The target is BppB from Borreliaceae.

Target sequence: MPINKIKQSNKALHLEIQRWGCYFLCLHYYVSVLKKLEFTIYDINAAYYRFLGFGHIKSNCFILNPCMILNYYGIKSSVRYESFGYFGAVNEFEISEVKIKSVDGSHFIATKEQEILYDSLDLKPRGKVFRVTSKRIFKLI

Starting antibody Fv, numbered sequentially along each chain: VH: QVQLQESGAGLVKPSETLSLTCGVAGGSISGKAWSWIRQPPGKGLEWIGEIFYKGYAFYNPSLKSRVTISVDTSKSQFSLKLSSVTAADTAVYYCARGGYDDKSFNLMSYWGQGTLVTVSS VL: DIQMTQSPSILSASVGDRVTITCRASQSVYRRLAWYQQKPGKAPTLVIYDASNLASGVPSRFSGTESGTEFTLTISSLQPDDFATYYCQQYLLLPLTFGQGTKLEIK

A model of the two together, with the target as the first chain:
């Protein structure tokens, strides 16, 4: 199954990924694109335990070391905060933080400029109202 | 040093359940992946599966319907059950620490000595 | 599943020879590749990790390289203790998979 078909609503995902795994899934989306890897639900669930064991995530999928997660798959990078108006350069990619109307907390989606590349919650097709508030910009090394 | 030791019956009848235990000494079982690997006589190595903290297990798809791996952290042990065995399941069975090794990135640096399990009438 | 294919299956060599064993992955595993040595009746022991790093206590005559999806294990001057079966193993994704093995035997 291509990673772009894996959504947080999929009941075969680990429960913590279903609840909190948007950033984690965005990272794996970019791994799949950059390394041409196909991830199954099985691979994503195994990755949760792997990176929990390495200390790169908390048990609730809070991302502690996103560049170390990418490095496991051979992607060397640095990450920085940027404003919602920044567009990644040719050697960069974006994970955008969004605020969903009437929902507390943050959600993360993969974007390029104003295009949505991957959204684990399918906000736009579901008619949800949201706005980009900041970006995590990954620079390839 | 982490040390691993397999134990269990060396002879199992066809259609029955193969059951092995791996004792872990000299290290914490928490935060690591613990694997079972087998090797039929004269043949190569096959990863059976692994178990991680809180008893979540991942299995080789070729064996998934017949295999259960479990962990008992209070006894520092993890175990293998393989149901409905046939002669094709005759192998040396190894336990190992794998999947999440620290600086060595999920290496199986620590192996038990192996135990032969024969499936025969 | 990521398939690992080793060649040759059997390699005959003499003490002092330089030998090379090849492992090819069916897709990129980056540096998540290990080499193991196994002697008859014994468990495998780690020789190389992350494609090119020597495991603790392994002689410097052992080395590993990578190029794309192809990995090599080289023994620069074969010693009597080096006759064994060698396995490569990828650990990028589950299931963990091994090559079928290369038996290195005395000529």
């Amino acid at each position: 199954m291509p990673i772009n078909k894996i959504k947080q609503s999929n009941k075969a995902l680990h429960l913590e990924i279903q609840r909190w795994g948007c950033y984690f899934l965005c990272l794996h989306y970019y791994v799949s694109v950059l390394k041409k890897l196909e991830f199954t639900i099985y691979d994503i669930n195994a990755a949760y335990y792997r990176f929990l064991g390495f200390g790169h995530i908390k048990s609730n999928c809070f991302i502690l070391n996103p560049c170390m997660i990418l490095n496991y798959y051979g992607i060397k990078s640095s990450v920085r905060y940027e404003s919602f108006g920044y567009f990644g350069a040719v050697n960069e990619f974006e994970i955008s933080e969004v605020k969903i109307k009437s929902v507390d907390g943050s959600h993360f989606i993969a974007t390029k400029e104003q295009e949505i590349l991957y959204d684990s919650l399918d906000l736009k097709p579901r008619g949800k109202v949201f706005r980009v508030t900041s970006k995590r910009i990954f620079k390839l090394i | 040093q982490v040390q691993l030791q397999e134990s269990g019956a060396g002879l199992v009848k066809p259609s029955e359940t193969l059951s092995l235990t791996c004792g872990v000494a000299g290290g914490s079982i928490s935060g690591k992946a613990w694997s079972w690997i087998r090797q039929p006589p004269g043949k190569g190595l096959e990863w059976i599966g692994e178990i991680f903290y809180k008893g979540y297990a991942f299995y080789n798809p070729s064996l998934k319907s017949r295999v259960t791996i479990s962990v008992d952290t209070s006894k520092s042990q993890f175990s293998l059950k393989l149901s409905s065995v046939t002669a094709a399941d005759t192998a040396v069975y190894y336990c190992a620490r794998g999947g999440y090794d620290d600086k060595s990135f999920n290496l199986m640096s620590y192996w038990g000595q192996g135990t032969l399990v024969t499936v025969s009438s | 599943d990521i398939q690992m294919t080793q060649s040759p299956s059997i390699l005959s060599a003499s003490v002092g020879d330089r030998v090379t064993i090849t492992c090819r992955a069916s897709q990129s595993v980056y540096r998540r590749l290990a080499w193991y040595q196994q002697k008859p009746g014994k468990a495998p022991t780690l020789v190389i990790y992350d494609a090119s790093n020597l495991a603790s206590g392994v002689p410097s005559r052992f080395s590993g390289t990578e190029s794309g999806t192809e990995f090599t294990l080289t023994i620069s001057s074969l010693q009597p203790d080096d006759f064994a079966t060698y396995y490569c193993q990828q650990y990028l994704l589950l299931p963990l998979t091994f090559g079928q093995g290369t038996k290195l035997e005395i000529k």

All structures and outcomes below are predictions from a structural model, plausible but untested by experiment.

## Heavy Tyr100 to Val

Mutating heavy Tyr100 to Val, in CDR-H3, was predicted to diminish binding greatly. The tyrosine had rested against target Arg50 and Phe54, whereas the variant could not be placed reliably on the target. Valine is probably too short to replace the broad face of an aromatic ring. Tyr100 stayed.

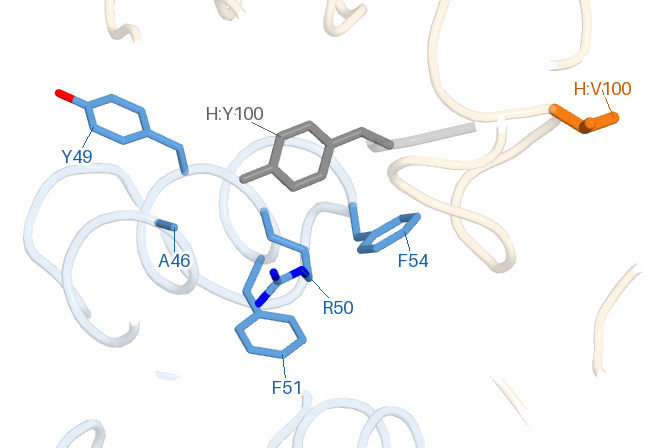
Heavy Tyr100 to Val, overlaid on the earlier pose near target Arg50 and Phe54, with the old side chain gray, the new one orange and target residues blue. The close-ups each come from a single predicted structure, whose polar contacts are dashed; the description keeps to bonds found in a majority of the models.

## Heavy Phe58 to Met

Changing heavy Phe58 to Met, in CDR-H2, gave a poorer predicted binder than the starting design. The ring had lain along a target helix, touching Tyr42, Asn45, Ala46 and Tyr49. With methionine, the binding arrangement was uncertain, suggesting that a flexible hydrophobic chain could not stand in for the ring. The mutation was dropped.

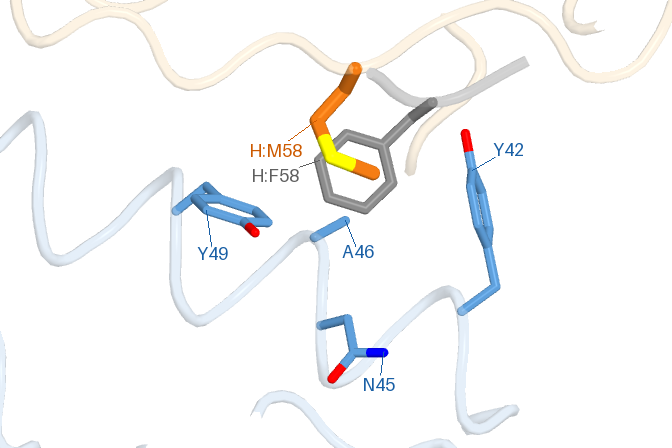
Heavy Phe58 to Met beside target Tyr42, Asn45, Ala46 and Tyr49.

## Heavy Phe52 to Tyr

The CDR-H2 mutation of heavy Phe52 to Tyr was predicted to be harmless, ranking about level with the starting design. Either ring leaned on target Tyr49, and the added hydroxyl found no hydrogen-bond partner on the target. The starting design remained the best so far.

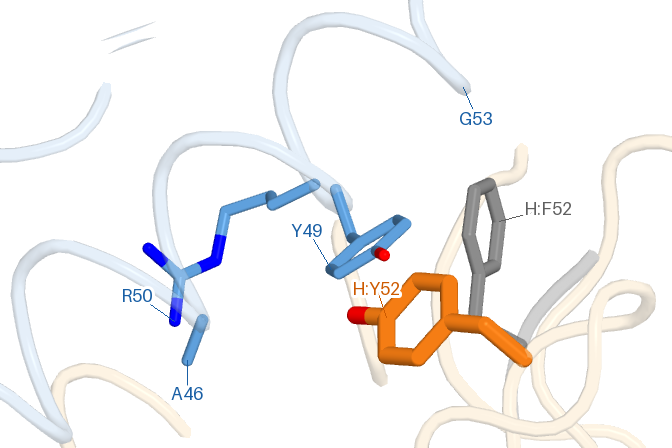
Heavy Phe52 to Tyr near target Tyr49, Arg50 and Gly53.

## Heavy Phe58 to Asn

The variant carrying heavy Phe58 to Asn ranked higher and became the best design so far. In place of the ring's broad contact, asparagine touched target Ala46 and hydrogen-bonded to its backbone.

The antibody also shifted. Heavy Glu50 gained a salt bridge with target Arg50, heavy Phe52 moved from target Tyr49 to Phe54, and heavy Tyr56 reached target Leu52. Light Tyr30 and Arg32 lost their packing against target Tyr73 and Tyr72, respectively. The smaller, polar side chain may have helped both by bonding and by allowing this new fit.

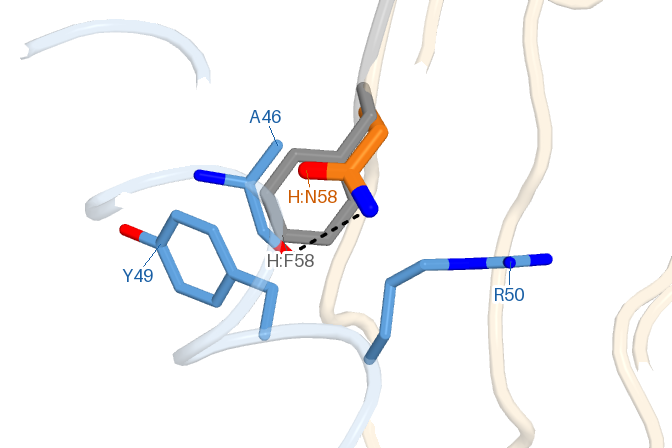
Heavy Phe58 to Asn near target Ala46, Tyr49 and Arg50, with the old binder overlaid on the new pose.

## Light Pro95 to Gly

In CDR-L3, light Pro95 to Gly was predicted to be very harmful and was discarded. Proline had only grazed target Tyr42, and glycine made no lasting contact. Elsewhere, heavy Tyr59 lost its backbone hydrogen bond to target Tyr42, heavy Pro61 parted from the same residue, and light Leu94 left target Arg50. Proline's rigidity probably supported these nearby contacts in a way that flexible glycine could not.

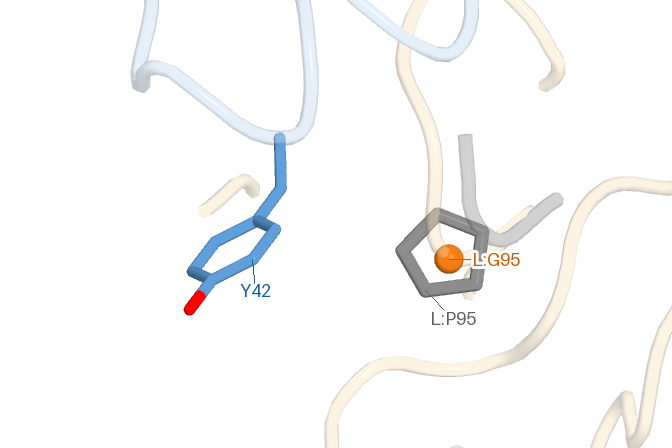
Light Pro95 to Gly beside target Tyr42.

## Light Arg32 to Ala

With light Arg32 mutated to Ala, in CDR-L1, the antibody ranked lower than the best design so far. Arginine had hydrogen-bonded to the backbone of target Asn71 and Tyr72. Alanine, which has neither the reach nor the side-chain donors, made no stable contact, which likely explains the decline. Arg32 was retained.

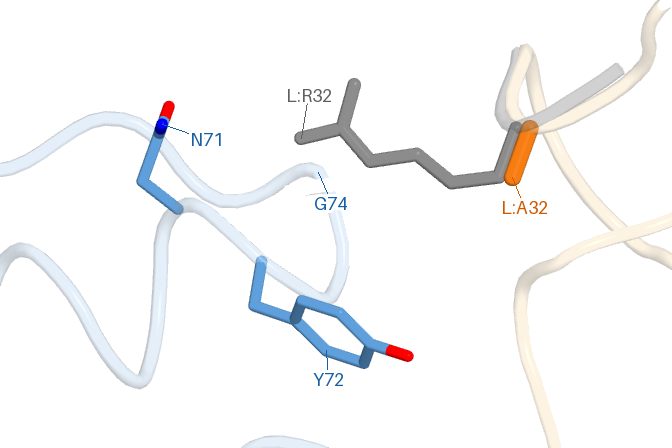
Light Arg32 to Ala near target Asn71, Tyr72 and Gly74.

## Light Leu92 to Val

A far poorer predicted binder resulted from light Leu92 to Val, in CDR-L3. Leucine had nestled against target Leu37 and Tyr73 while its backbone hydrogen-bonded to target Tyr72. The variant had no dependable placement. Valine is also hydrophobic, but it is shorter and branches nearer the backbone, so it may not reach this patch. Leu92 stayed.

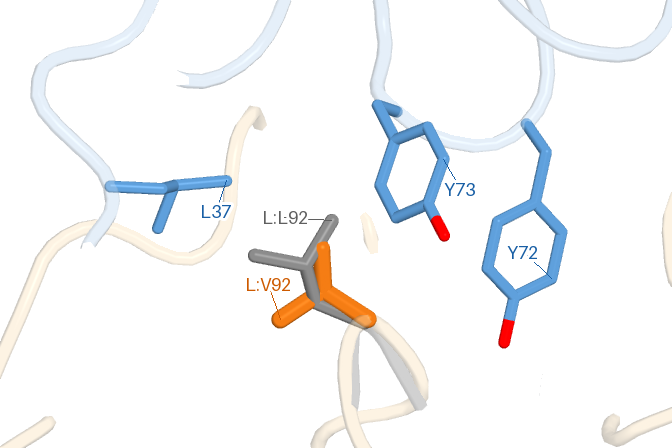
Light Leu92 to Val, overlaid on the earlier pose near target Leu37, Tyr72 and Tyr73.

## Light Leu93 to Asn

At the neighboring position, light Leu93 to Asn was predicted to diminish binding sharply and was set aside. Leucine had sat against target Phe39, and the model could not settle on a complex for the variant. The side chains are similar in size, so the likely problem was offering a polar amide to a hydrophobic ring.

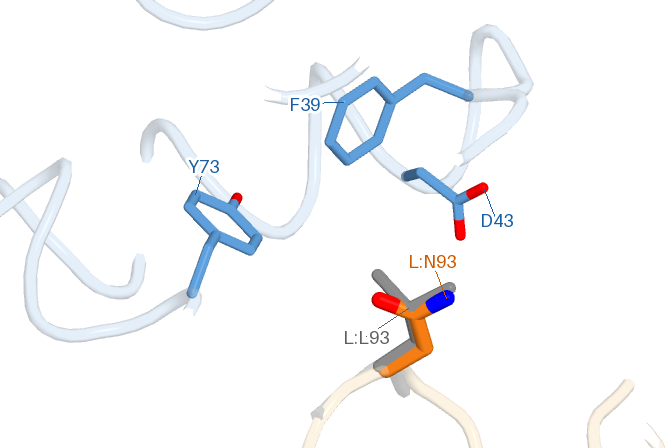
Light Leu93 to Asn, overlaid on the earlier pose near target Phe39, Asp43 and Tyr73.

## Heavy Asn58 to Tyr

Heavy Asn58 to Tyr ranked far lower than the best design so far. Asparagine had touched target Ala46 and bonded to its backbone, while tyrosine left the docking uncertain. Together with the earlier phenylalanine, this suggests that a bulky ring fits less well here than a compact amide. Asn58 was kept.

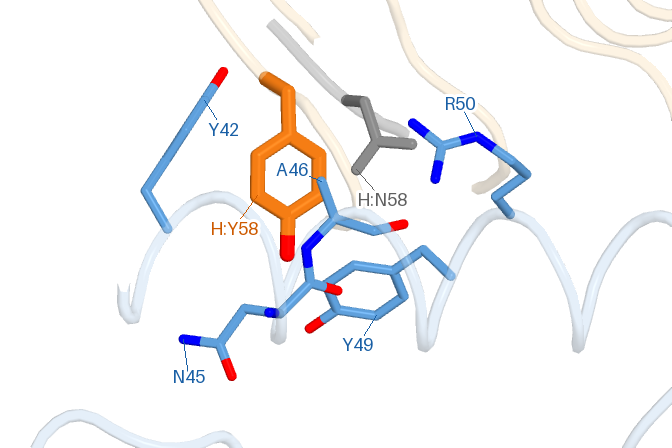
Heavy Asn58 to Tyr near target Tyr42, Ala46, Tyr49 and Arg50.

## Heavy Phe52 to Trp

Enlarging heavy Phe52 to Trp was predicted to be very harmful. Phenylalanine by now lay against target Arg50, Gly53 and Phe54, and no trustworthy arrangement emerged with tryptophan. Its fused rings may be too large for this site. Tyrosine, closer in size, had been tolerated, although that was before the antibody shifted. Phe52 remained.

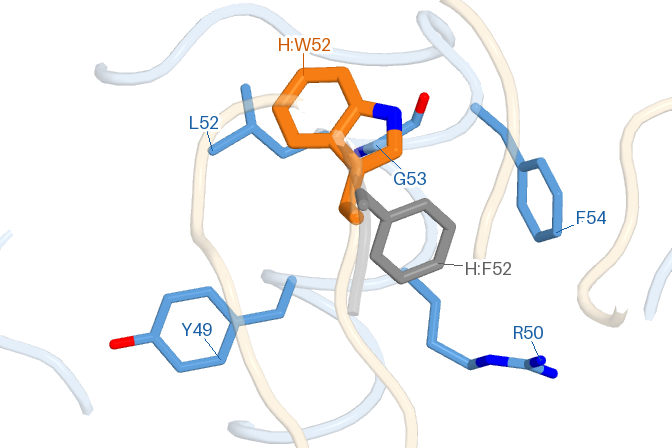
Heavy Phe52 to Trp, overlaid on the earlier pose near target Arg50, Gly53 and Phe54.

## Heavy Phe105 to Val

In CDR-H3, heavy Phe105 to Val was predicted to boost binding, and it joined Asn58 in the best design so far. Phenylalanine had touched target Asn71 and Tyr72. Valine made no persistent target contact, but light Arg32 regained its packing against target Tyr72. Removing the ring may have made room for that arginine, though the contacts do not fully explain the gain.

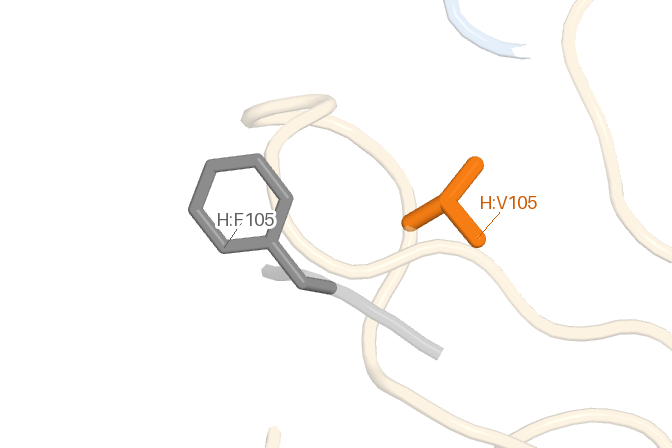
Heavy Phe105 to Val, with the old binder overlaid on the new pose and no target residue close enough to draw.

## Heavy Asn58 to Arg

Mutating heavy Asn58 to Arg produced a much poorer predicted binder, which was not carried forward. Asparagine had been bonded to the backbone of target Ala46 and in contact with Ala46 and Tyr49. The variant could not be positioned with confidence. Arginine can also donate hydrogen bonds, but it was probably too long, and its charge may have been unwelcome near target Arg50.

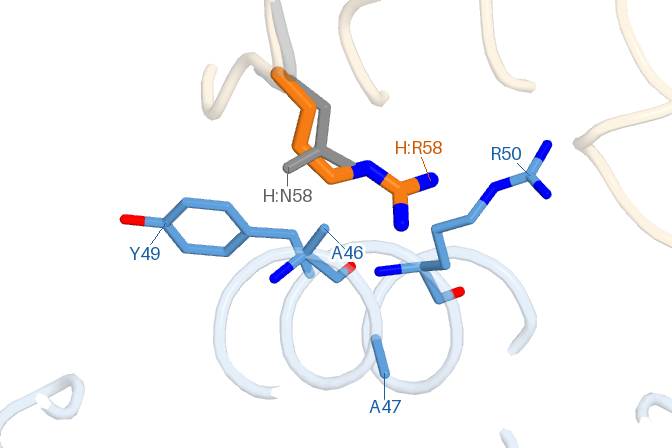
Heavy Asn58 to Arg, overlaid on the earlier pose near target Ala46, Tyr49 and Arg50.

## Heavy Gly31 to Arg

The CDR-H1 mutation of heavy Gly31 to Arg was predicted to be helpful and was added to the best design so far. Glycine had only brushed target Gly53 and Phe54. Arginine hydrogen-bonded to the backbone of target Leu52 and lay across Phe54 and Gly55.

Heavy Tyr100 also gained hydrogen bonds to target His56 and Asn71, and heavy Phe52 recovered target Tyr49, while light Tyr30 lost touch with target Leu37. The long side chain seems to have extended the interface and helped seat the heavy chain.

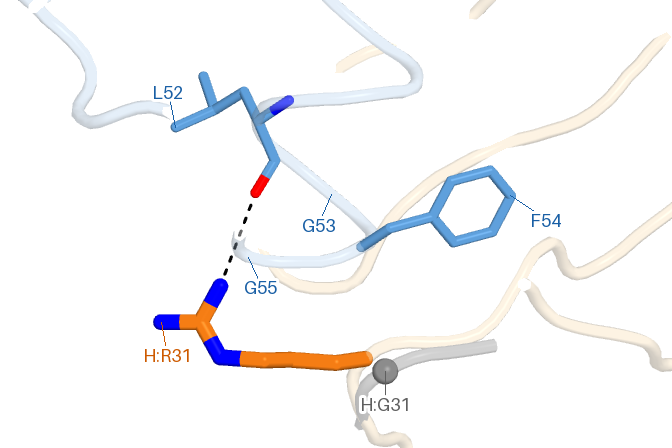
Heavy Gly31 to Arg beside target Leu52, Gly53, Phe54 and Gly55.

## Heavy Tyr100 to Gln

The variant with heavy Tyr100 to Gln ranked far lower and was rejected. Tyrosine had been tucked among target Phe51, Phe54, His56, Met68 and Tyr72, with hydrogen bonds to His56, Asn71 and the backbone of Met68 and Tyr72. Glutamine held no steady contact.

Heavy Val105, light Tyr30 and light Leu92 picked up contacts, while heavy Ala33 and light Arg32 lost packing. These adjustments apparently could not compensate. As with valine at position 100, the likely cause was the loss of the large aromatic side chain.

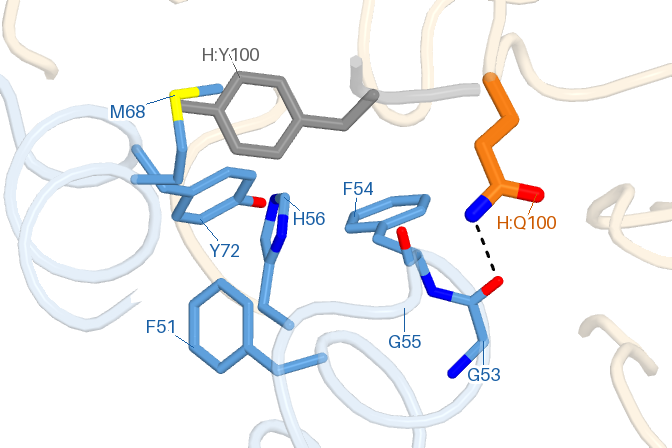
Heavy Tyr100 to Gln among target Phe51, Phe54, His56, Met68 and Tyr72.

## The resulting design and its lessons

The best design overall combined heavy Phe58 to Asn, heavy Phe105 to Val and heavy Gly31 to Arg. It ranked far higher than the start, and its interface was modelled with confidence.

Final sequence: VH: QVQLQESGAGLVKPSETLSLTCGVAGGSISRKAWSWIRQPPGKGLEWIGEIFYKGYANYNPSLKSRVTISVDTSKSQFSLKLSSVTAADTAVYYCARGGYDDKSVNLMSYWGQGTLVTVSS VL: DIQMTQSPSILSASVGDRVTITCRASQSVYRRLAWYQQKPGKAPTLVIYDASNLASGVPSRFSGTESGTEFTLTISSLQPDDFATYYCQQYLLLPLTFGQGTKLEIK

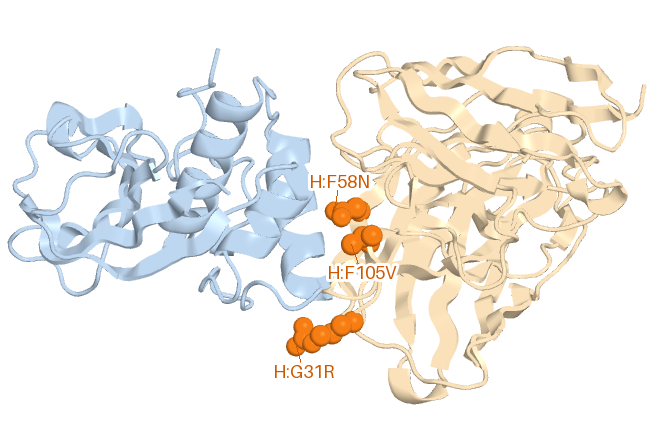
The final complex, with the target pale blue, the binder pale orange and the side chains that differ from the start as orange spheres.

Against BppB, the predictions favor tyrosine at heavy 100, lodged between target Phe54 and Tyr72, and a single aromatic ring at heavy 52. They also favor side chains that hydrogen-bond to the target's backbone: a compact asparagine at heavy 58, and long arginines at heavy 31 and light 32. Leucines at light 92 and 93 suit the hydrophobic patch of target Leu37, Phe39 and Tyr73, while proline at light 95 appears to brace the contacts around target Tyr42.

The predictions argue against bulky or long residues at heavy 58, tryptophan at heavy 52, and removing the ring at heavy 100, although at heavy 105 they prefer valine to phenylalanine. In the light chain, they disfavor shortening Arg32 or Leu92, making position 93 polar, or loosening position 95 with glycine.